Sequential substitutions in a 64-residue minibinder against a putative ribosomal-protein-alanine acetyltransferase

The target was a putative ribosomal-protein-alanine acetyltransferase from Bacillales; the sequence used may be one domain of it.

Target sequence: MGMVQMSEQQVYVRFPEEADARDLSELYKRNREFFERFSPSNKDEYYTEEHQLQAIKKSKIDMTEDRKYEFVICSKEDDRIIGSAGLTFVARGPLQSCMIGYSLDQAYNGKGYMTEAVMQVVRYAFEELKFHRIVGEVSPRNPGSIRVLEKAGFHKEGISRSNLKINGVWEDHQVLAIINPSGDV

Starting binder, the first reference: MTEGLSANALSMFRYNLREYRKMSPEDKAEWRAWLNTIPEPDPEDEDPEYEEMAAALREAVAEE

Computed backbone of the complex, before any changes:
């Protein structure tokens, strides 16, 4: 083995299971304040185990119907759920596009884990779901998330001006996209 | 028709409509057929933004 090995993956993604409902509820509760810094608030019901169970059940239906694909992010060390990701706003026909979103437990920030998870979701989206284009929209106040997408191969496509009110302030968002390199010839 | 859309929904609405307008008649028909498979927004759904975007797109392309 004469080459530098690719970095070992420290996380994996998988579809949520009903048994994950409590862990997801706890993940979102302990990160509520942190996630709300860059995203609109959720209702209190969102954080309950029962709501997460129903969301998991709905996610299976949504996936079967090709409307949305949801994933949990797990540590390979202990299989602990440390985040979530999703592919939304599916557009088929000649477009084959979707939007990506994700969250990571703040205790796991700064370790490259989200970049690894995003790359796995993108690979699944391109190879299994046959999307051509994936879009992410990120607050300019969250340069870490912009860096995650760029490391995963996304490129900047412009600014969506004053498009979301967060904590009483209308904010611009950076638009980034990645294109499937396996373009049809 | 778009004033109630979230920022992400509005962004994807604009993208879809822009690409639709570039399509051949055959591609437009294929895209409309796909679009018509998406249900109307459910008022009981706490996350209706995808269906709201789709409803707005159906209305926009019907006027063309």

All structures and binding effects reported here came from computation; none was measured at the bench.

1. The first candidate carried the substitution M23H. M23 sat in the loop after binder helix 1, where its nonpolar side chain packed against P94 and L95 in a target loop. Computed binding went down sharply, and the reference was retained. The model gave no dependable placement for H23, so its new contacts could not be read. A plausible reason is polarity: histidine is a poorer match than methionine for a nonpolar patch made by proline and leucine.

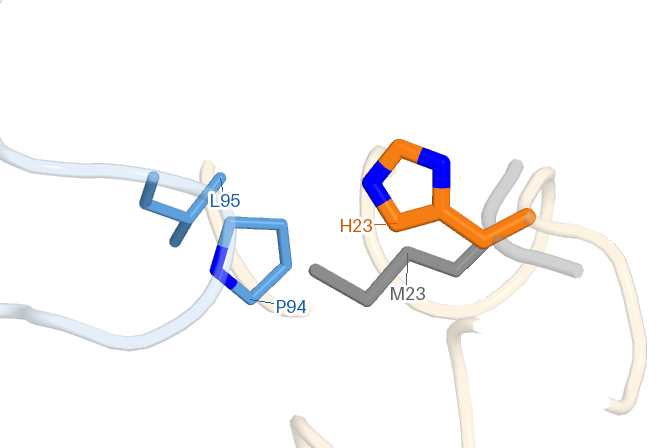
Close-up of M23H laid onto the pose of the earlier design, with the old side chain in gray, the new one in orange and target residues P94 and L95 in blue. Here and below, any dashes link polar atoms that lie close in one sampled model; the text counts only contacts that most of the models share.

2. The second candidate combined N8K and P39T. N8, in binder helix 1, packed against target residues F89 (loop) and M99 (strand). P39, in the loop after binder helix 2, packed against target R67. The pair underperformed the reference in silico by a wide margin and was not carried forward. Neither new side chain was placed reliably. Lysine would bring a positive charge to a largely nonpolar site, which may have contributed, but the two substitutions were not separated and the fault cannot be assigned.

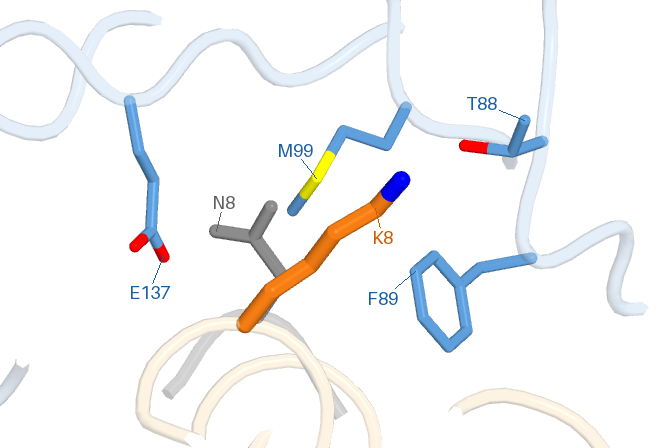
Close-up of N8K laid onto the pose of the earlier design, with target residues T88, F89, M99 and E137.

3. The third candidate combined A9L and E46Q. A9, in binder helix 1, lay against the ring of target F89. E46, in the loop before helix 3, hydrogen-bonded to target H51. The predicted effect was strongly negative, and the reference stood. Neither L9 nor Q46 had a trustworthy position in the model. Leucine is much bulkier than alanine and may have crowded F89, while glutamine gives up the negative charge of glutamate; the test could not tell these explanations apart.

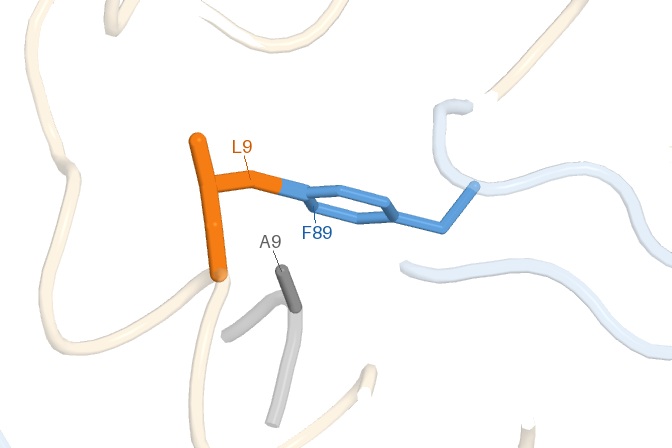
Close-up of A9L, with target residue F89.

4. The fourth candidate carried Y15R. Y15, in binder helix 1, packed against R133 on a target strand. Computed binding went down clearly, though less severely than in the candidates before it, and the tyrosine was kept. R15 could not be placed with confidence. Charge offers a simple inference: arginine put a second positive side chain opposite R133, where the tyrosine had offered a neutral aromatic surface.

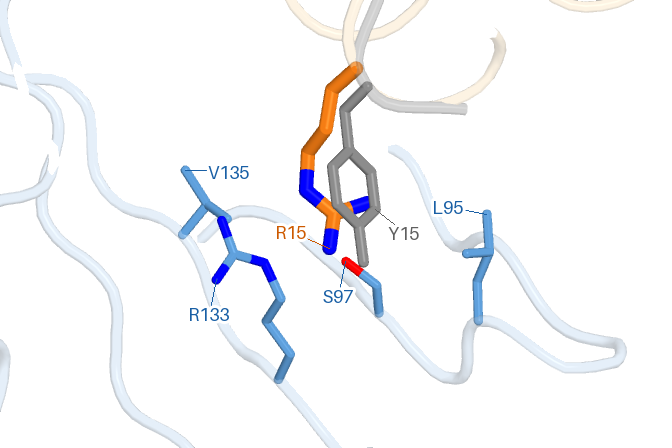
Close-up of Y15R, with target residues L95, S97, R133 and V135.

5. The fifth candidate carried I38Y. I38 lay in the loop following binder helix 2 and made only marginal contact with target R67. The candidate fell far below the reference in silico, so isoleucine remained. The pose around Y38 was too uncertain to interpret. So slight an original contact does not explain so large a predicted loss, and the cause was left open.

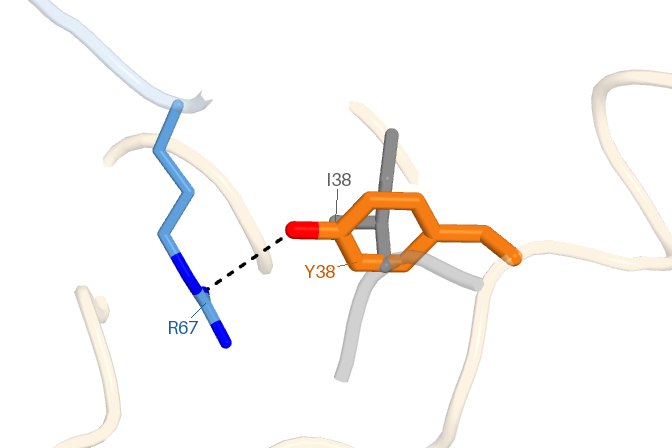
Close-up of I38Y, with target residue R67.

6. The sixth candidate carried E59Q. E59, in binder helix 3, had no lasting contact with the target. The predicted effect was neutral, and the reference was left unchanged. Q59 likewise made no lasting contact. The result is what would be expected where a side chain sits away from the interface: removing its charge changed little.

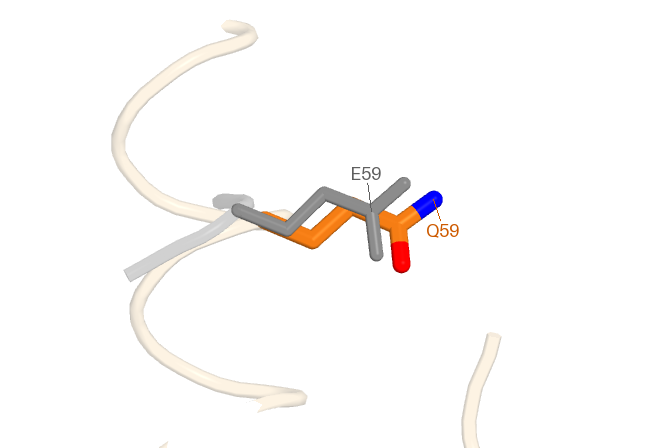
Close-up of E59Q, with no target residue close enough to be drawn.

7. The seventh candidate carried M53W. M53, in binder helix 3, packed against target F89. Computed binding went up by a large margin, and W53 was carried forward in a new reference. The tryptophan kept the contact with F89 and added one with A91 in the same target loop, while Y15 of the binder also gained packing against V135. The likely reason is that a large aromatic side chain offers more nonpolar surface to F89 than methionine does.

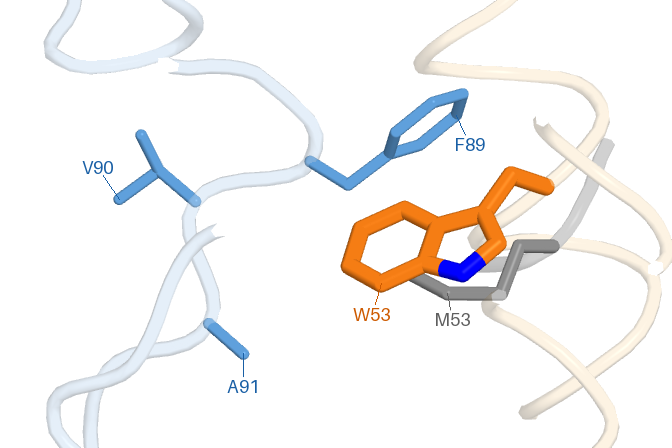
Close-up of M53W, with target residues F89, V90 and A91.

8. The eighth candidate carried N16D, tested with W53 in place. N16, in binder helix 1, only grazed target residues A91, L95 and S97. The substitution was strongly unfavorable by prediction, and asparagine was retained. No firm position emerged for D16. Asparagine and aspartate are close in size, so the added negative charge is the most obvious suspect, since it would face mostly nonpolar neighbors.

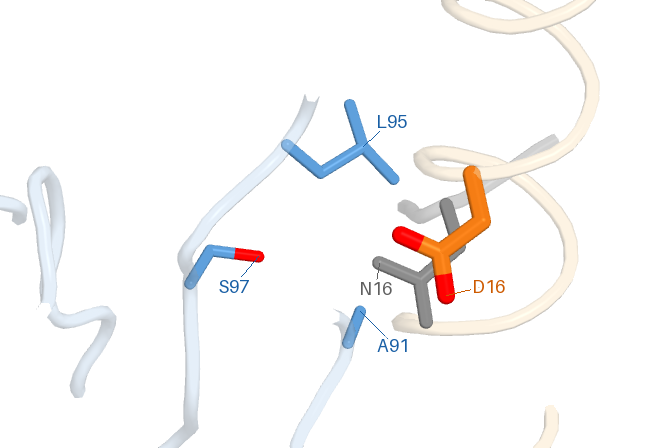
Close-up of N16D, with target residues A91, L95 and S97.

9. The ninth candidate carried E49Y. E49, at the binder's helix 3, packed against target F89. The candidate underperformed heavily in silico, and glutamate stayed in the reference. Y49 held no steady contact with the target, although N16 and E19 of the binder both picked up packing against L95. An aromatic residue might have been expected to suit F89, yet the contact was lost rather than strengthened. The contacts alone do not account for the size of the drop.

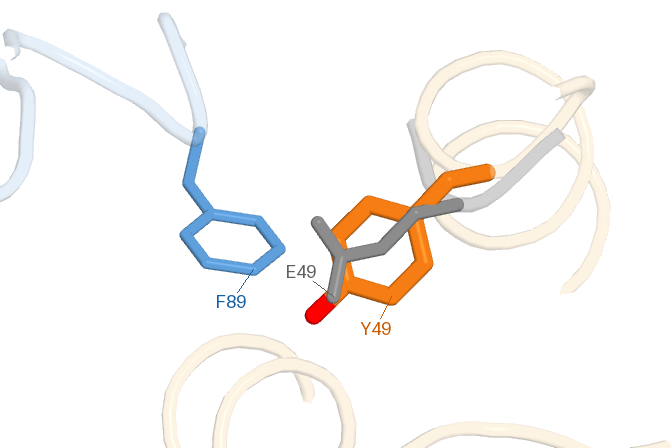
Close-up of E49Y, with target residue F89.

10. The tenth candidate carried W31F. W31, in binder helix 2, packed against P94 and L95 of the target. Computed binding went up, and F31 joined W53 in the reference. The phenylalanine touched the same two residues, so the gain did not come from a new partner. One possible reading is that a smaller nonpolar side chain fills this site adequately, with less bulk to accommodate.

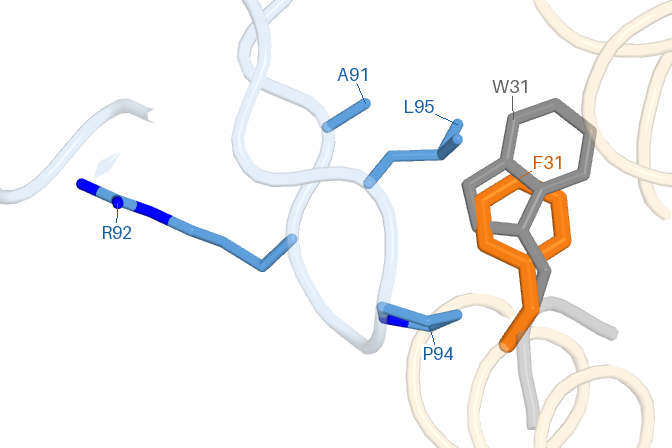
Close-up of W31F, with target residues A91, R92, P94 and L95.

11. The eleventh candidate carried Y50H. Y50, in binder helix 3, packed against target residues R67, F89 and V90, and its side chain hydrogen-bonded to the backbone of V90. The prediction was level with the reference, which was therefore kept. H50 retained only the packing against R67, and a salt bridge between binder D47 and target K58 also disappeared. Losing that many contacts at no visible cost was unexpected, and the model gave no clear reason for it.

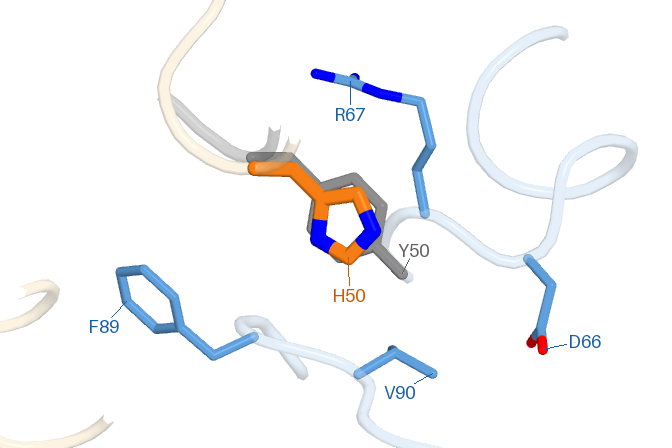
Close-up of Y50H, with target residues D66, R67, F89 and V90.

12. The twelfth candidate carried E30Y. E30, in binder helix 2, packed against G93 and P94 in the target loop. The predicted effect was negative, to a moderate degree, and glutamate was kept. Y30 still packed against both residues, so the contacts do not explain the loss. The result does show that placing an aromatic ring beside proline was not enough to improve the prediction here.

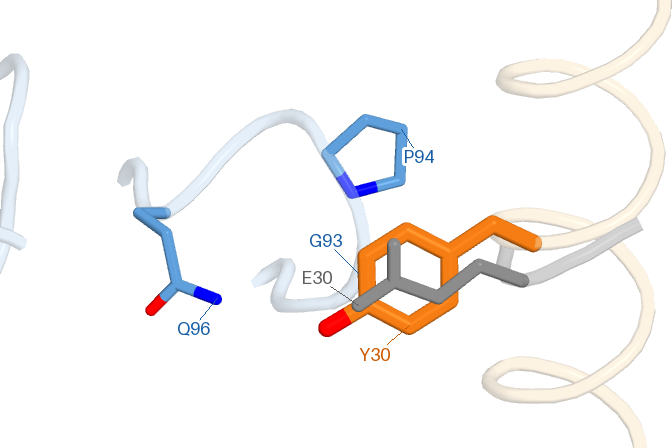
Close-up of E30Y, with target residues G93, P94 and Q96.

13. The thirteenth candidate carried N8G, a return to the helix 1 position that faced target F89 and M99. In silico it neither outperformed nor underperformed the reference to any meaningful extent, and N8 was kept. G8 made only fleeting contact with F89 and M99, as expected for a residue without a side chain, and W53 lost its packing against A91. The asparagine side chain therefore seemed to contribute little of its own.

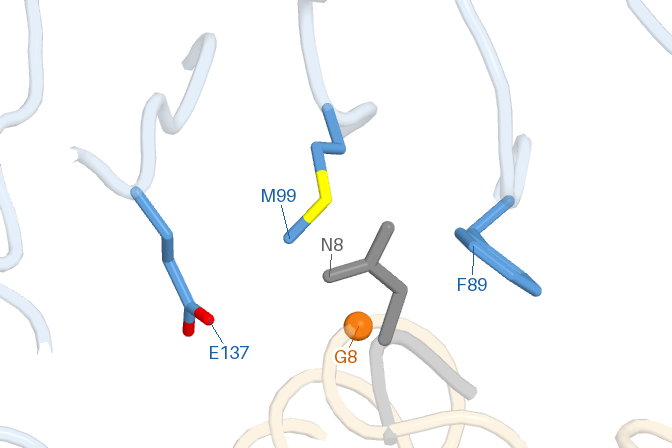
Close-up of N8G, with target residues F89, M99 and E137.

14. The fourteenth candidate combined N8P and P48A. N8 again started from its packing against F89 and M99, while P48, in the loop before binder helix 3, had no steady target contact. The pair outperformed the reference in silico, and both substitutions were carried forward with W53 and F31. P8 packed against M99, and A48 came just within reach of R67. Contacts from E49 to F89 and from W53 to A91 were lost. Proline's nonpolar side chain suits M99, but the gain belongs to the pair, since neither substitution was tested alone.

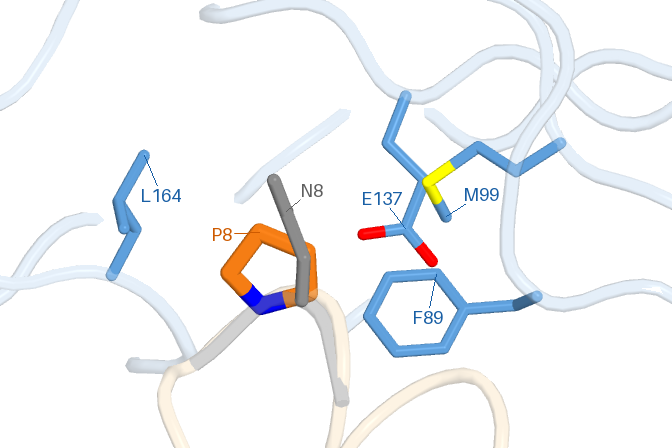
Close-up of N8P, with target residues F89, M99, E137 and L164.

15. The fifteenth candidate combined Y50L and E51I, neighbors in binder helix 3. Y50 packed against R67, F89 and V90 and hydrogen-bonded to the backbone of V90; E51 formed a salt bridge with R67. Computed binding went down steeply, and both original residues stayed. L50 packed against K68, T88 and F89, and I51 against R67. P8 moved from M99 to L164, A9 lost F89, and S11 lost its hydrogen bond to E137, whereas D45 and E46 gained polar contacts with K58 and H51. Replacing the charge that paired with R67 may have hurt, but the double change does not isolate it.

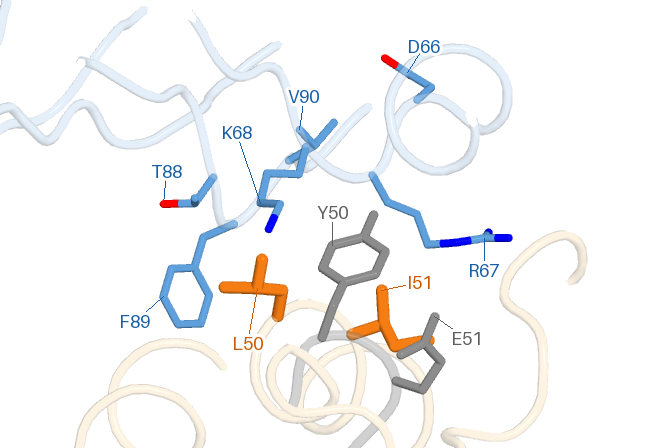
Close-up of Y50L and E51I, with target residues D66, R67, K68, T88, F89 and V90.

16. The sixteenth candidate carried A9S. A9 packed against target F89 from binder helix 1. Despite the small size of the change, the predicted effect was strongly negative, and alanine was kept. S9 still touched F89, and P8 gained contact with it. Farther away, D47 lost its salt bridge and backbone hydrogen bond to R67, along with an unfavorable approach to the like-charged D62. Serine's polar hydroxyl is less suited than alanine to an aromatic ring, though that alone seems a thin explanation for so large a loss.

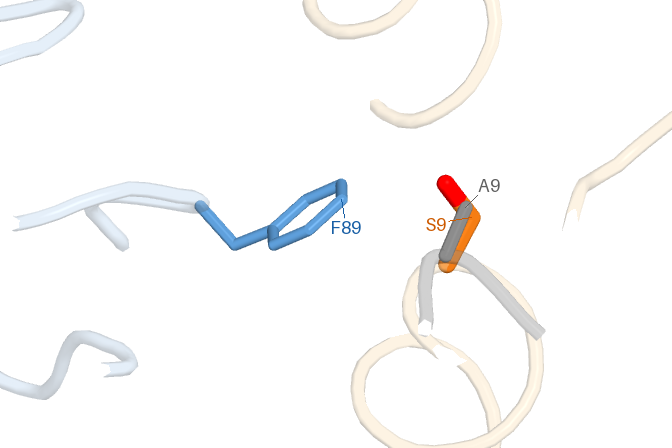
Close-up of A9S, with target residue F89.

17. The seventeenth candidate carried F31M. F31, introduced earlier in helix 2, packed against P94 and L95. The predicted effect was essentially nil, and phenylalanine was retained. M31 kept both contacts, while W34 of the binder lost its packing against V90. The likely lesson is that this site needs nonpolar surface more than it needs an aromatic ring.

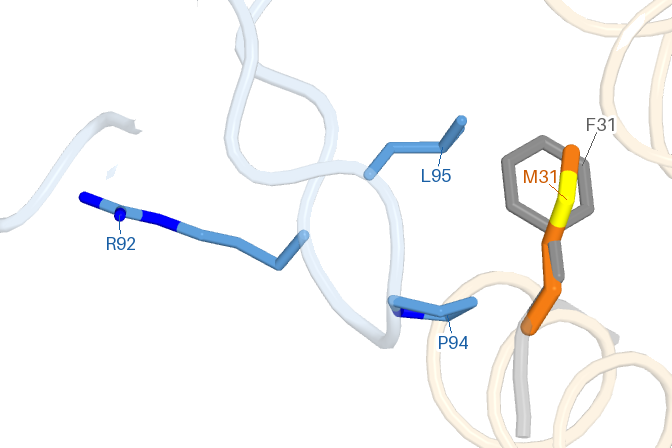
Close-up of F31M, with target residues R92, P94 and L95.

18. The eighteenth candidate carried N16M. In the current reference, N16 packed against target L95. Computed binding went down by a wide margin, and asparagine was kept. M16 packed against both A91 and L95, so the local contact had grown. Elsewhere, W34 lost V90, and D47 lost its salt bridge and backbone hydrogen bond to R67. Those distant losses may have outweighed the local gain, but the contacts do not prove it.

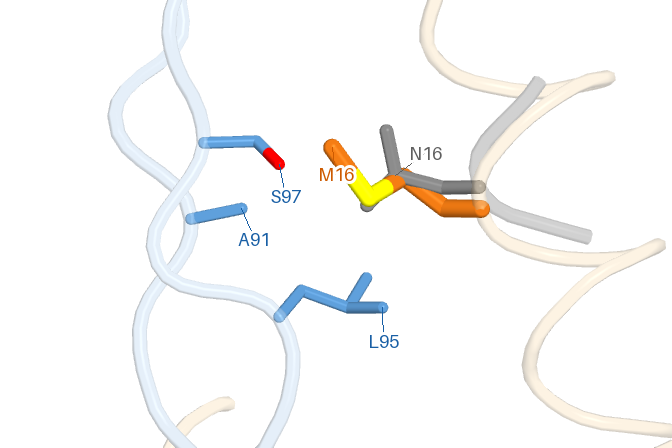
Close-up of N16M, with target residues A91, L95 and S97.

The best design overall was the reference set by candidate 14, which combined M53W, W31F, N8P and P48A. Its computed binding was far above that of the starting binder.

Final binder: MTEGLSAPALSMFRYNLREYRKMSPEDKAEFRAWLNTIPEPDPEDEDAEYEEWAAALREAVAEE

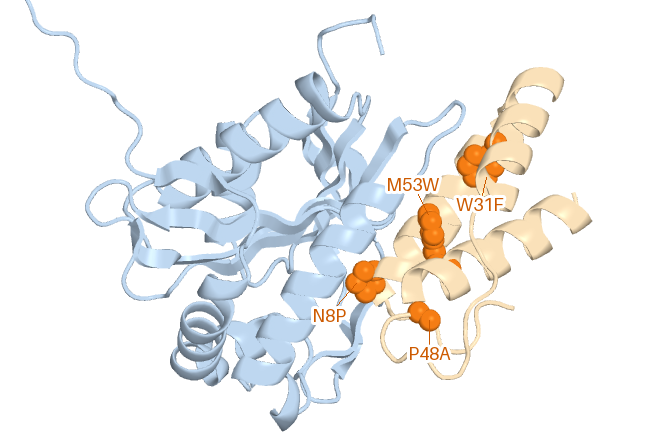
The whole final complex, with the target in pale blue, the binder in pale orange and the side chains that differ from the start shown as orange spheres.

What the predictions favored was a binder that covered the target loop from F89 to L95 with nonpolar side chains and met the charged residues nearby with opposite charge. Position 53 called for a large aromatic side chain against F89, and tryptophan there gave the clearest single gain. Position 31 called for a nonpolar side chain of moderate size against P94 and L95: phenylalanine was favored over tryptophan, and methionine matched it. M23 served the same patch, and histidine was a poor replacement.

In helix 1, A9 was best left as alanine. Serine was strongly disfavored; leucine also appeared in a failed pair, but was never tested alone. N16 tolerated neither a negative charge nor a larger nonpolar side chain. Y15 suited the surface near R133 and V135, where arginine was disfavored. Position 8 was more forgiving: glycine was neutral, proline appeared in a favorable pair, and lysine in an unfavorable one.

Near R67 and K58, the acidic residues D47 and E51 were well matched in charge and seem worth keeping, although D47 was never substituted and E51 only alongside Y50. Y50 accepted histidine without a predicted penalty, so its many contacts should not be read as proof that it is essential.

The predictions advised against adding positive charge opposite R133, placing a charge at position 16, and assuming that more aromatic surface always helps: tyrosine was disfavored at positions 30, 38 and 49. Contacts were an imperfect guide throughout, since some substitutions kept or gained them and still lost computed binding.